# Side-chain preferences of a minibinder against acylneuraminate cytidylyltransferase

The target was an acylneuraminate cytidylyltransferase from the bacterial candidate phyla, possibly a single domain of the enzyme. Its designed partner was a helical minibinder of 84 residues.

Target sequence: MKNICIIPARGGSKRIPKKNIVDFYGKPLIAHTIEAAIKANLFGDDIYVSSDSEEILATVDNYKDKGVKKILRPASLSGDNATLEDASIHLLETVDKDFDYLCMLMPNCPLRNEEDIKASFKLIVKNKVNTLMSVTDHYWLEPFWALEEKDGSLDFFFGRKYLTDSKKLPKVYCPSGAVRWVKANNFLKEKKYYGKDLIKYVIPFERGADIDTYDDLELAKKLYKIL

Starting binder sequence: RIKREDLRFFLYFFVLAFRYMPKPVVTDSDFNNAKWFLRKAIKYLRKAKAKNPEEARRFFEEVADEFNGESARYLIEESRKVVQ

A model of the two together, with the target as the first chain:
């Protein structure tokens, strides 16, 4: 089975400047995701860091002997409206090889490890489906009770029909960027990371944390030490 | 790696409580929210202790070592009562 991994890493970040290369326990944040991809042992020489930033791509040089490769993304695919699908299509169109599966690993989830990558791969293969997404349980924060603030007032975003015992509500999950898998041929055809046959890999919150703010970064450091 | 579900739930609710204890100012509303999440965390820590007291105590001490700042002090002291 022949798999390819993309680690999409924009240079632009507003809340933490140069987020993908900030220090996280002695190495750039992205390095933790690169190393998890290497340790998963599922990709051979087909682990790609996709970035518009030469500074981010320079971090890949530390892993060239492990088969990790760079792909420079055009500016048109790196703006605020560019999608993860755009970056992934660009990669697949640039690499002249056939793959069975494409794996996407967001570098802002540094605590996701190689066992998450291996277990989620096993699930998509076993279930014979086209798409898999890592998700987290919302536990107690019921999404059906979300409030929207409009003009200084609060109202229930989904309306009042869901104001019932949480045990009577449908089971729902929060998407995570920790790991996503797609069948490569289906992805080239449908151009989407999710569709009708999307299955889940439930990642524990402590490994699925997204880093967007400095508070997120500090919390992730504490979780890293506990893990 | 966290292997036990009840210790994972303890950590989850403890972290939620911690997020309501930010510096520099904790409002009365934030503190009430933190206490609510802490009660949930303590529930799961008690479950973990019932199954394996030494494992629960060791895991708690790892959490206490990492959440050792002023904003976490109340949460840690209340949780410590469970495993002592």
């Amino acid at each position: 089975m022949k798999n390819i991994c993309i680690i999409p890493a924009r240079g632009g970040s507003k809340r933490i400047p140069k987020k993908n290369i900030v220090d996280f326990y002695g190495k750039p944040l992205i390095a933790h995701t690169i190393e998890a991809a290497i340790k998963a042992n599922l990709f051979g020489d087909d682990i790609y860091v996709s970035s518009d930033s030469e500074e981010i791509l320079a971090t890949v040089d530390n892993y060239k002997d492990k088969g990790v490769k760079k792909i420079l993304r055009p500016a048109s695919l790196s703006g605020d409206n560019a999608t993860l699908e755009d970056a992934s299509i660009h990669l697949l169109e640039t690499v002249d090889k056939d793959f069975d599966y494409l794996c996407m690993l967001m570098p802002n989830c540094p605590l996701r490890n190689e066992e998450d990558i291996k277990a989620s791969f096993k699930l998509i293969v076993k279930n014979k489906v086209n798409t898999l997404m890592s998700v987290t349980d919302h536990y107690w924060l019921e999404p059906f009770w979300a409030l929207e603030e409009k003009d200084g007032s609060l109202d229930f975003f989904f309306g009042r029909k869901y104001l019932t015992d949480s045990k009577k509500l449908p089971k729902v999950y929060c998407p995570s960027g920790a790991v996503r898998w797609v069948k490569a041929n289906n992805f080239l055809k449908e151009k989407k990371y999710y569709g009708k046959d999307l299955i889940k890999y439930v990642i524990p919150f402590e490994r699925g944390a997204d880093i967007d703010t400095y508070d997120d970064l500090e919390l992730a450091k504490k979780l890293y030490k506990i893990l | 790696r966290i292997k036990r579900e009840d210790l994972r739930f303890f950590l989850y609710f403890f972290v939620l409580a911690f997020r309501y204890m930010p510096k520099p100012v904790v409002t009365d509303s934030d503190f009430n929210n933190a206490k609510w999440f802490l009660r949930k965390a303590i529930k799961y820590l008690r479950k973990a202790k019932a199954k394996n007291p030494e494992e629960a105590r060791r895991f708690f001490e790892e959490v206490a070592d990492e959440f050792n700042g002023e904003s976490a002090r109340y949460l840690i002291e209340e949780s410590r009562k469970v495993v002592q």

The site lay mainly near the target's C-terminus, where helices presented the hydrophobic F205, L219, L223 and I226 among the charged E206, R207, K222 and K225. Target loops added Y139, W140, P204 and L227. In the starting binder, helix 1 spanned the site, helix 2 met target W140, and helix 3 and the following loop lay against target K222, K225 and I226.

All structures and outcomes were computed, so each verdict reflects a prediction about the interface and not an experiment. Each mutant was built on, and compared with, the current lead, meaning the best-ranked design up to that point.

## Helix 3 and the N-terminal contacts

The first mutant combined E62->K and E66->V, and was predicted to be very helpful. Binder E62 had only grazed target I226, whereas lysine lay against it and hydrogen-bonded to its backbone. Binder V66 kept the backbone hydrogen bond to target K222 and the contacts with K225 and I226, while adding packing against K222. Removing acidic groups near two target lysines and improving the nonpolar fit may both have contributed, but neither change was tested alone. This mutant became the current lead.

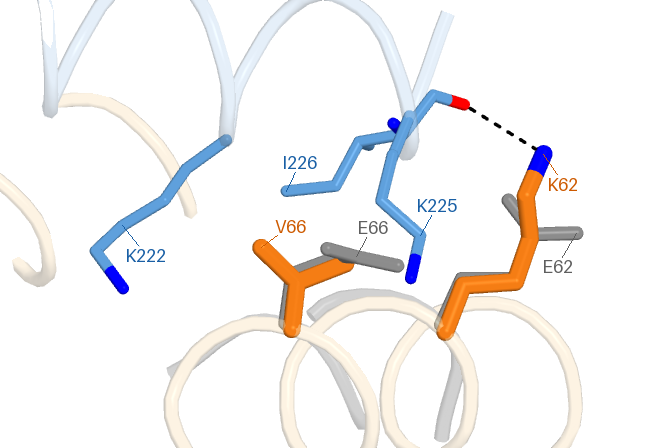
Binder changes E62->K and E66->V beside target K222, K225 and I226, with old side chains in gray, new ones in orange and target residues in blue. Dashes in these pictures mark polar contacts in a single prediction; only those that persist from model to model count as bonds in the text.

In helix 1, F9->K was predicted to be harmless, with no real gain. Lysine rested against target Y139 as phenylalanine had, suggesting that its aliphatic stem could stand in for the ring. The current lead was retained.

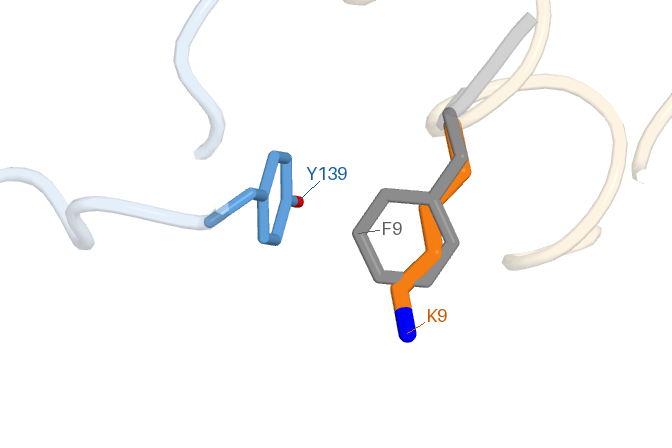
Binder change F9->K beside target Y139.

Pairing K23->H with V66->M was predicted to be very harmful. Binder K23, in a loop, had made no consistent target contact, while V66 had fitted against target K222, K225 and I226. The longer methionine may have suited that spot poorly, but the mutant could not be placed reliably on the target, and the cause remained uncertain.

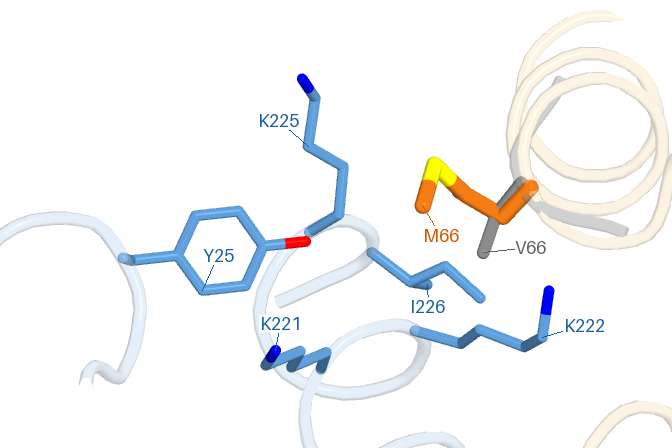
Binder change V66->M with target K221, K222, K225 and I226.

At the binder's N-terminus, R1->G with I2->M was predicted to be harmful. Position 1 held no lasting contact in either form. Binder I2 had touched target E206 and L227, and methionine kept only E206. Losing the hydrophobic partner was a plausible cause, although added flexibility from glycine could not be excluded.

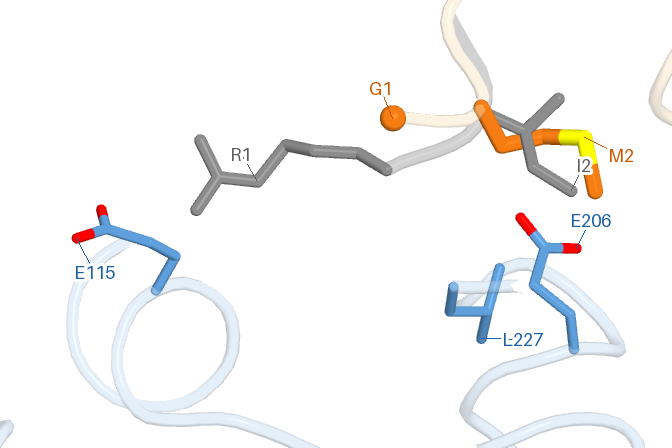
Binder changes R1->G and I2->M with target E115, E206 and L227.

## The aromatic loop and C-terminal helices of the target

The mutant carrying Y12->F and K23->R was predicted to be harmful. In helix 1, phenylalanine preserved the tyrosine's packing against target Y139 and F205 and also reached W140. Binder position 23 stayed out of steady contact, so the contacts did not explain the decline.

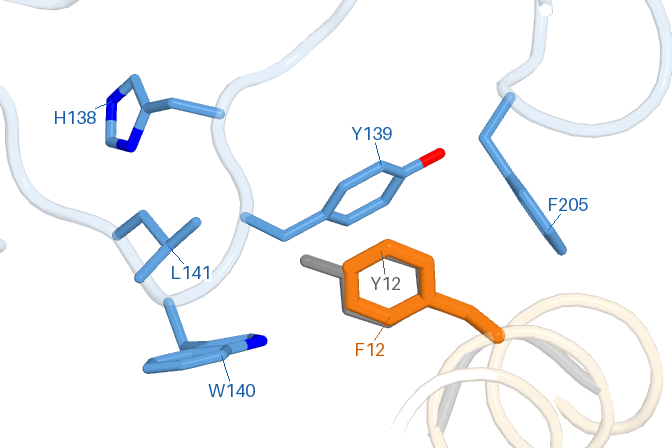
Binder change Y12->F among target Y139, W140 and F205.

On its own, R8->L in helix 1 was predicted to be harmful. Arginine had lain along target P204, F205 and E206 and formed a salt bridge with E206, whereas leucine merely touched E206. Binder I2 and F18 also lost their contacts, although binder V63 gained one with target I226. The length and charge of arginine probably helped seat this end of the helix.

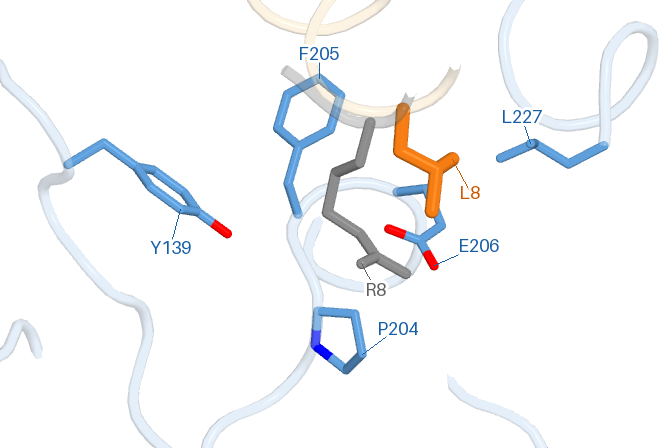
Binder change R8->L with target P204, F205, E206 and L227.

In helix 3, V66->Y was predicted to be strongly harmful. The backbone hydrogen bond to target K222 survived, but tyrosine packed only against K225, giving up valine's packing with K222 and I226. The large ring apparently could not settle where the compact, branched side chain had.

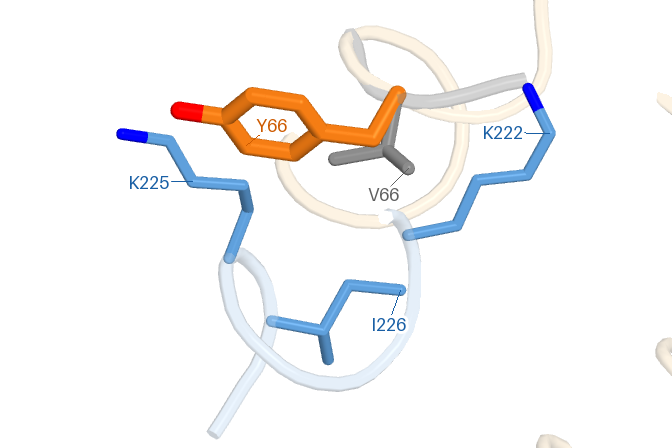
Binder change V66->Y beside target K222, K225 and I226.

When Y12->F was combined with F37->S, the pair was predicted to be harmless, ranking level with the current lead without replacing it. Binder F12 again added target W140 to its contacts with Y139 and F205, while serine in helix 2 lost the contact F37 had made with W140. Either that contact was dispensable or F12 compensated for it. The result also cast suspicion on K23->R in the earlier pairing, without isolating it.

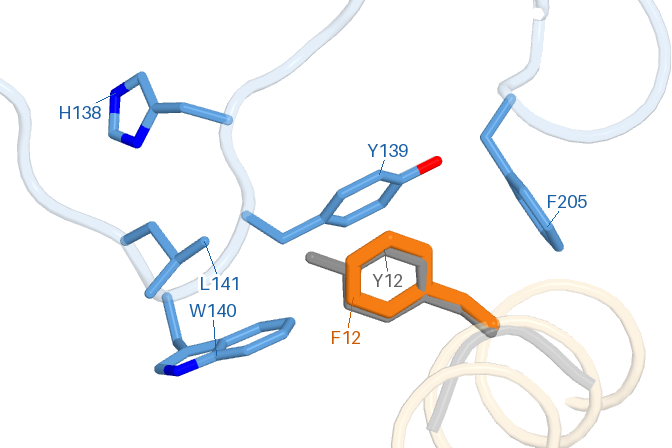
Binder change Y12->F with target H138, Y139, W140, L141 and F205.

The single change V66->D was predicted to be severely harmful. No dependable model of the complex emerged, so the new contacts were unknown. Aspartate might have been expected to suit target K222 and K225, but valine had packed against both and against I226, and this position seemed to need a nonpolar surface more than a complementary charge.

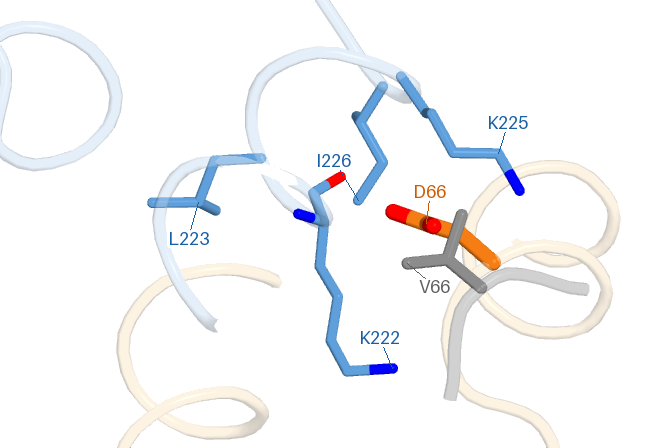
Binder change V66->D with target K222, L223, K225 and I226.

## The rim around target W140 and K222

In helix 1, L16->E was predicted to be helpful, and the mutant became the current lead. Binder L16 had touched target W140 in the starting design but no longer did so steadily once helix 3 had been changed. Glutamate made no stable contact either, leaving the gain without a direct explanation. A polar residue may simply have suited a more exposed position.

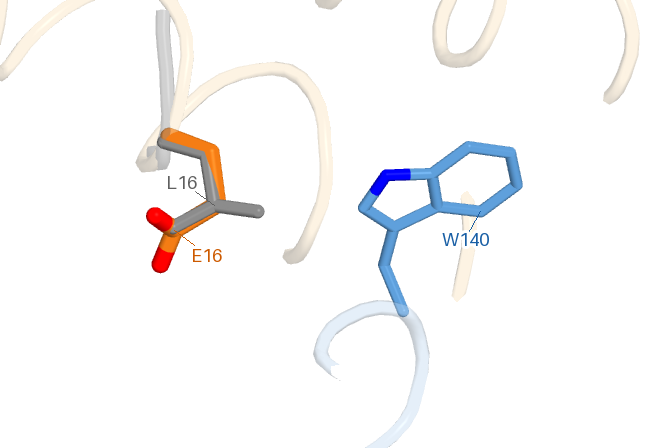
Binder change L16->E with target W140.

Together, F18->Y and K62->Y were predicted to be very harmful. Binder position 18, in helix 1, still leaned on target K222. At binder position 62, tyrosine lost both the packing against target I226 and the hydrogen bond to its backbone. That loss was the likelier cause, since a flexible lysine can readily reach a backbone carbonyl, but the changes were not separated.

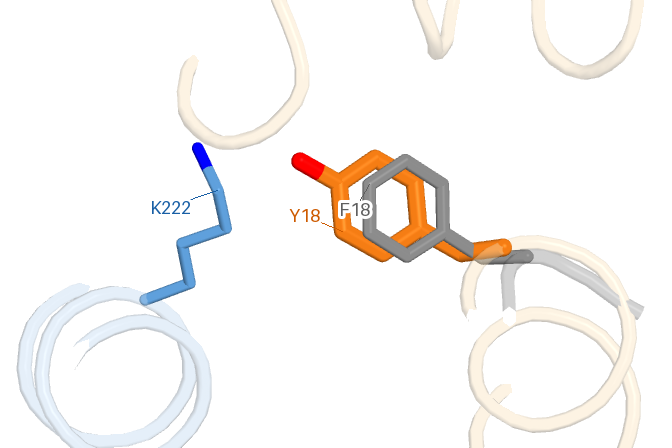
Binder change F18->Y beside target K222.

Combining F9->K with G69->D was predicted to be helpful, and both changes passed into the current lead. Binder K9 kept the contact with target Y139. In the loop after helix 3, aspartate formed a salt bridge with target K222 where glycine had made no regular contact. Target Y139 also gained a hydrogen bond from binder E5 and packing from binder F13. Because F9->K alone had been neutral in an earlier lead, the salt bridge was the more probable source of the gain.

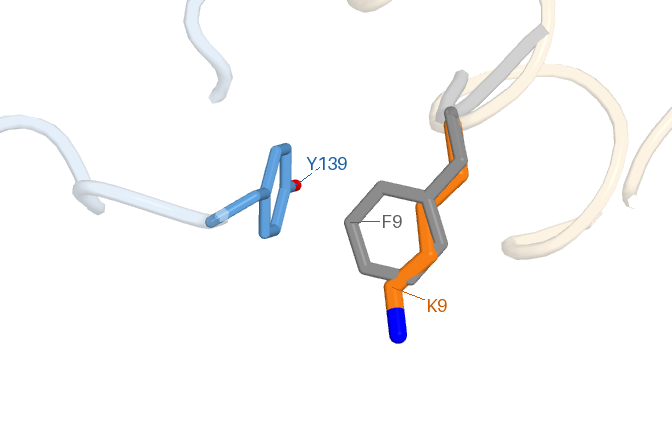
Binder change F9->K shown with target Y139.

## The face of helix 1 and the N-terminal loop

The change V15->L was predicted to be harmful. Valine had touched target L219, whereas leucine met F205 and L223 instead. Binder E5 and F13 lost their contacts with target Y139, and binder K62 its packing against target I226. These scattered losses suggested that the extra bulk had shifted the binder on the site.

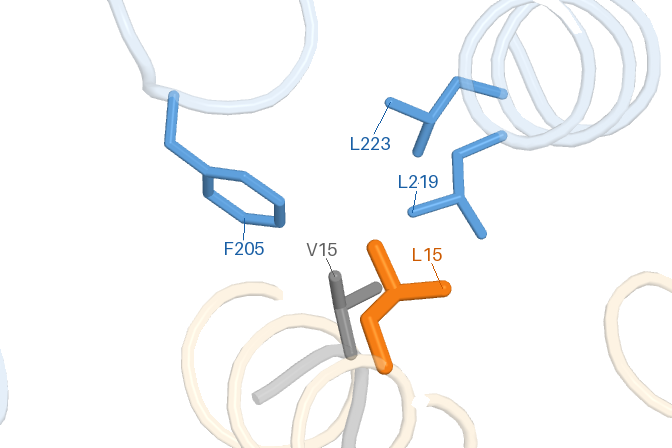
Binder change V15->L among target F205, L219 and L223.

A mutant bearing E5->Y and F18->D was predicted to be harmful. Binder E5 had hydrogen-bonded to target Y139 and binder F18 had rested on target K222, but neither replacement held a contact. The backbone hydrogen bond from binder V66 to target K222 also disappeared, as did the packing of binder F67 against target L219. Either change could have been responsible.

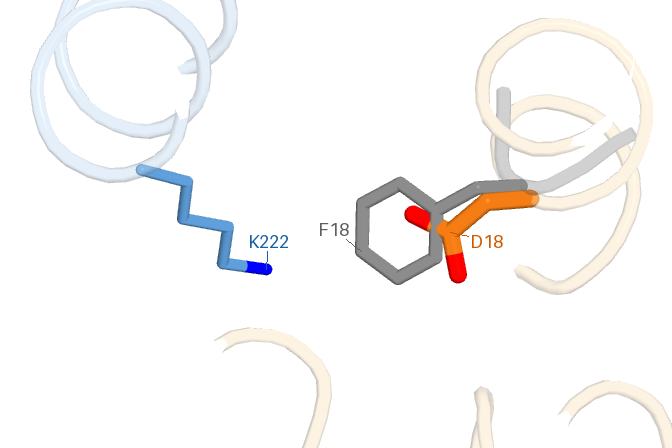
Binder change F18->D with target K222.

Introducing R8->W alongside F13->D was predicted to be highly harmful. The mutant had no trustworthy placement, so only the former contacts offered clues. Tryptophan could not reproduce the salt bridge from binder R8 to target E206, and aspartate put a charge where a ring had lain against target Y139 and W140. How the damage was divided remained unknown.

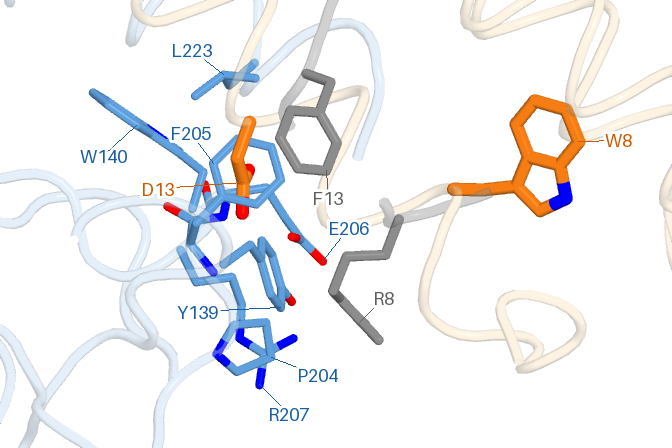
Binder changes R8->W and F13->D, laid onto the earlier design's pose, with target Y139, W140, P204, F205 and E206.

In the N-terminal loop, R1->S with R4->D was predicted to be harmless but brought no advantage, and was not kept. Binder R1 had sat near the like-charged target R207, which serine only brushed, and binder position 4 had no persistent contact in either form. Relieving that apparent repulsion seemed to matter little.

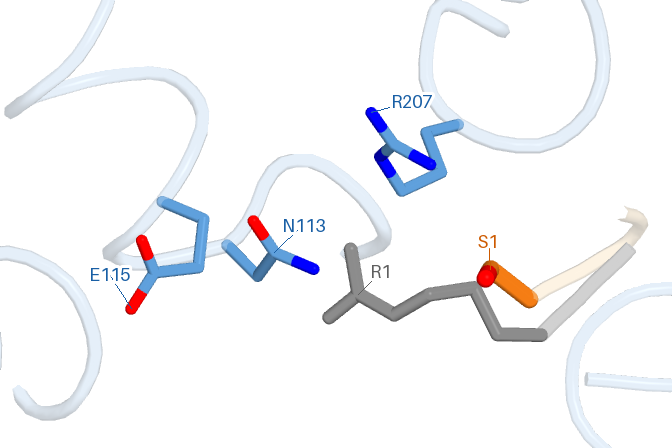
Binder change R1->S with target N113, E115 and R207.

## The interface as a whole

The best design overall carried F9->K, L16->E, E62->K, E66->V and G69->D. It ranked far above the starting binder, and its interface was predicted with confidence.

Final binder sequence: RIKREDLRKFLYFFVEAFRYMPKPVVTDSDFNNAKWFLRKAIKYLRKAKAKNPEEARRFFEKVADVFNDESARYLIEESRKVVQ

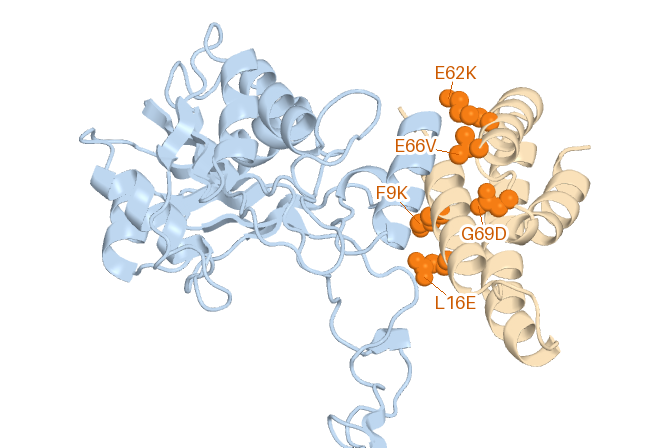
The final complex, with the target in pale blue, the binder in pale orange and side chains that differ from the start as orange spheres.

Against target K222, K225 and I226, the predictions favored a compact nonpolar valine at binder position 66, accompanied by a lysine at 62 that reached the target backbone and an aspartate at 69 that paired with target K222. On binder helix 1, they favored arginine at 8 opposite target E206, a small hydrophobic residue at 15, and glutamate over leucine at 16. Less directly, they supported keeping binder I2, E5 and the rings at 13 and 18, while position 9 accepted either phenylalanine or lysine. Binder L11, W36, F59 and F67 supplied further packing but were never varied.

The clearest things to avoid, by these predictions, were a bulky or acidic residue at binder position 66, extra bulk at 15, and loss of the arginine at 8.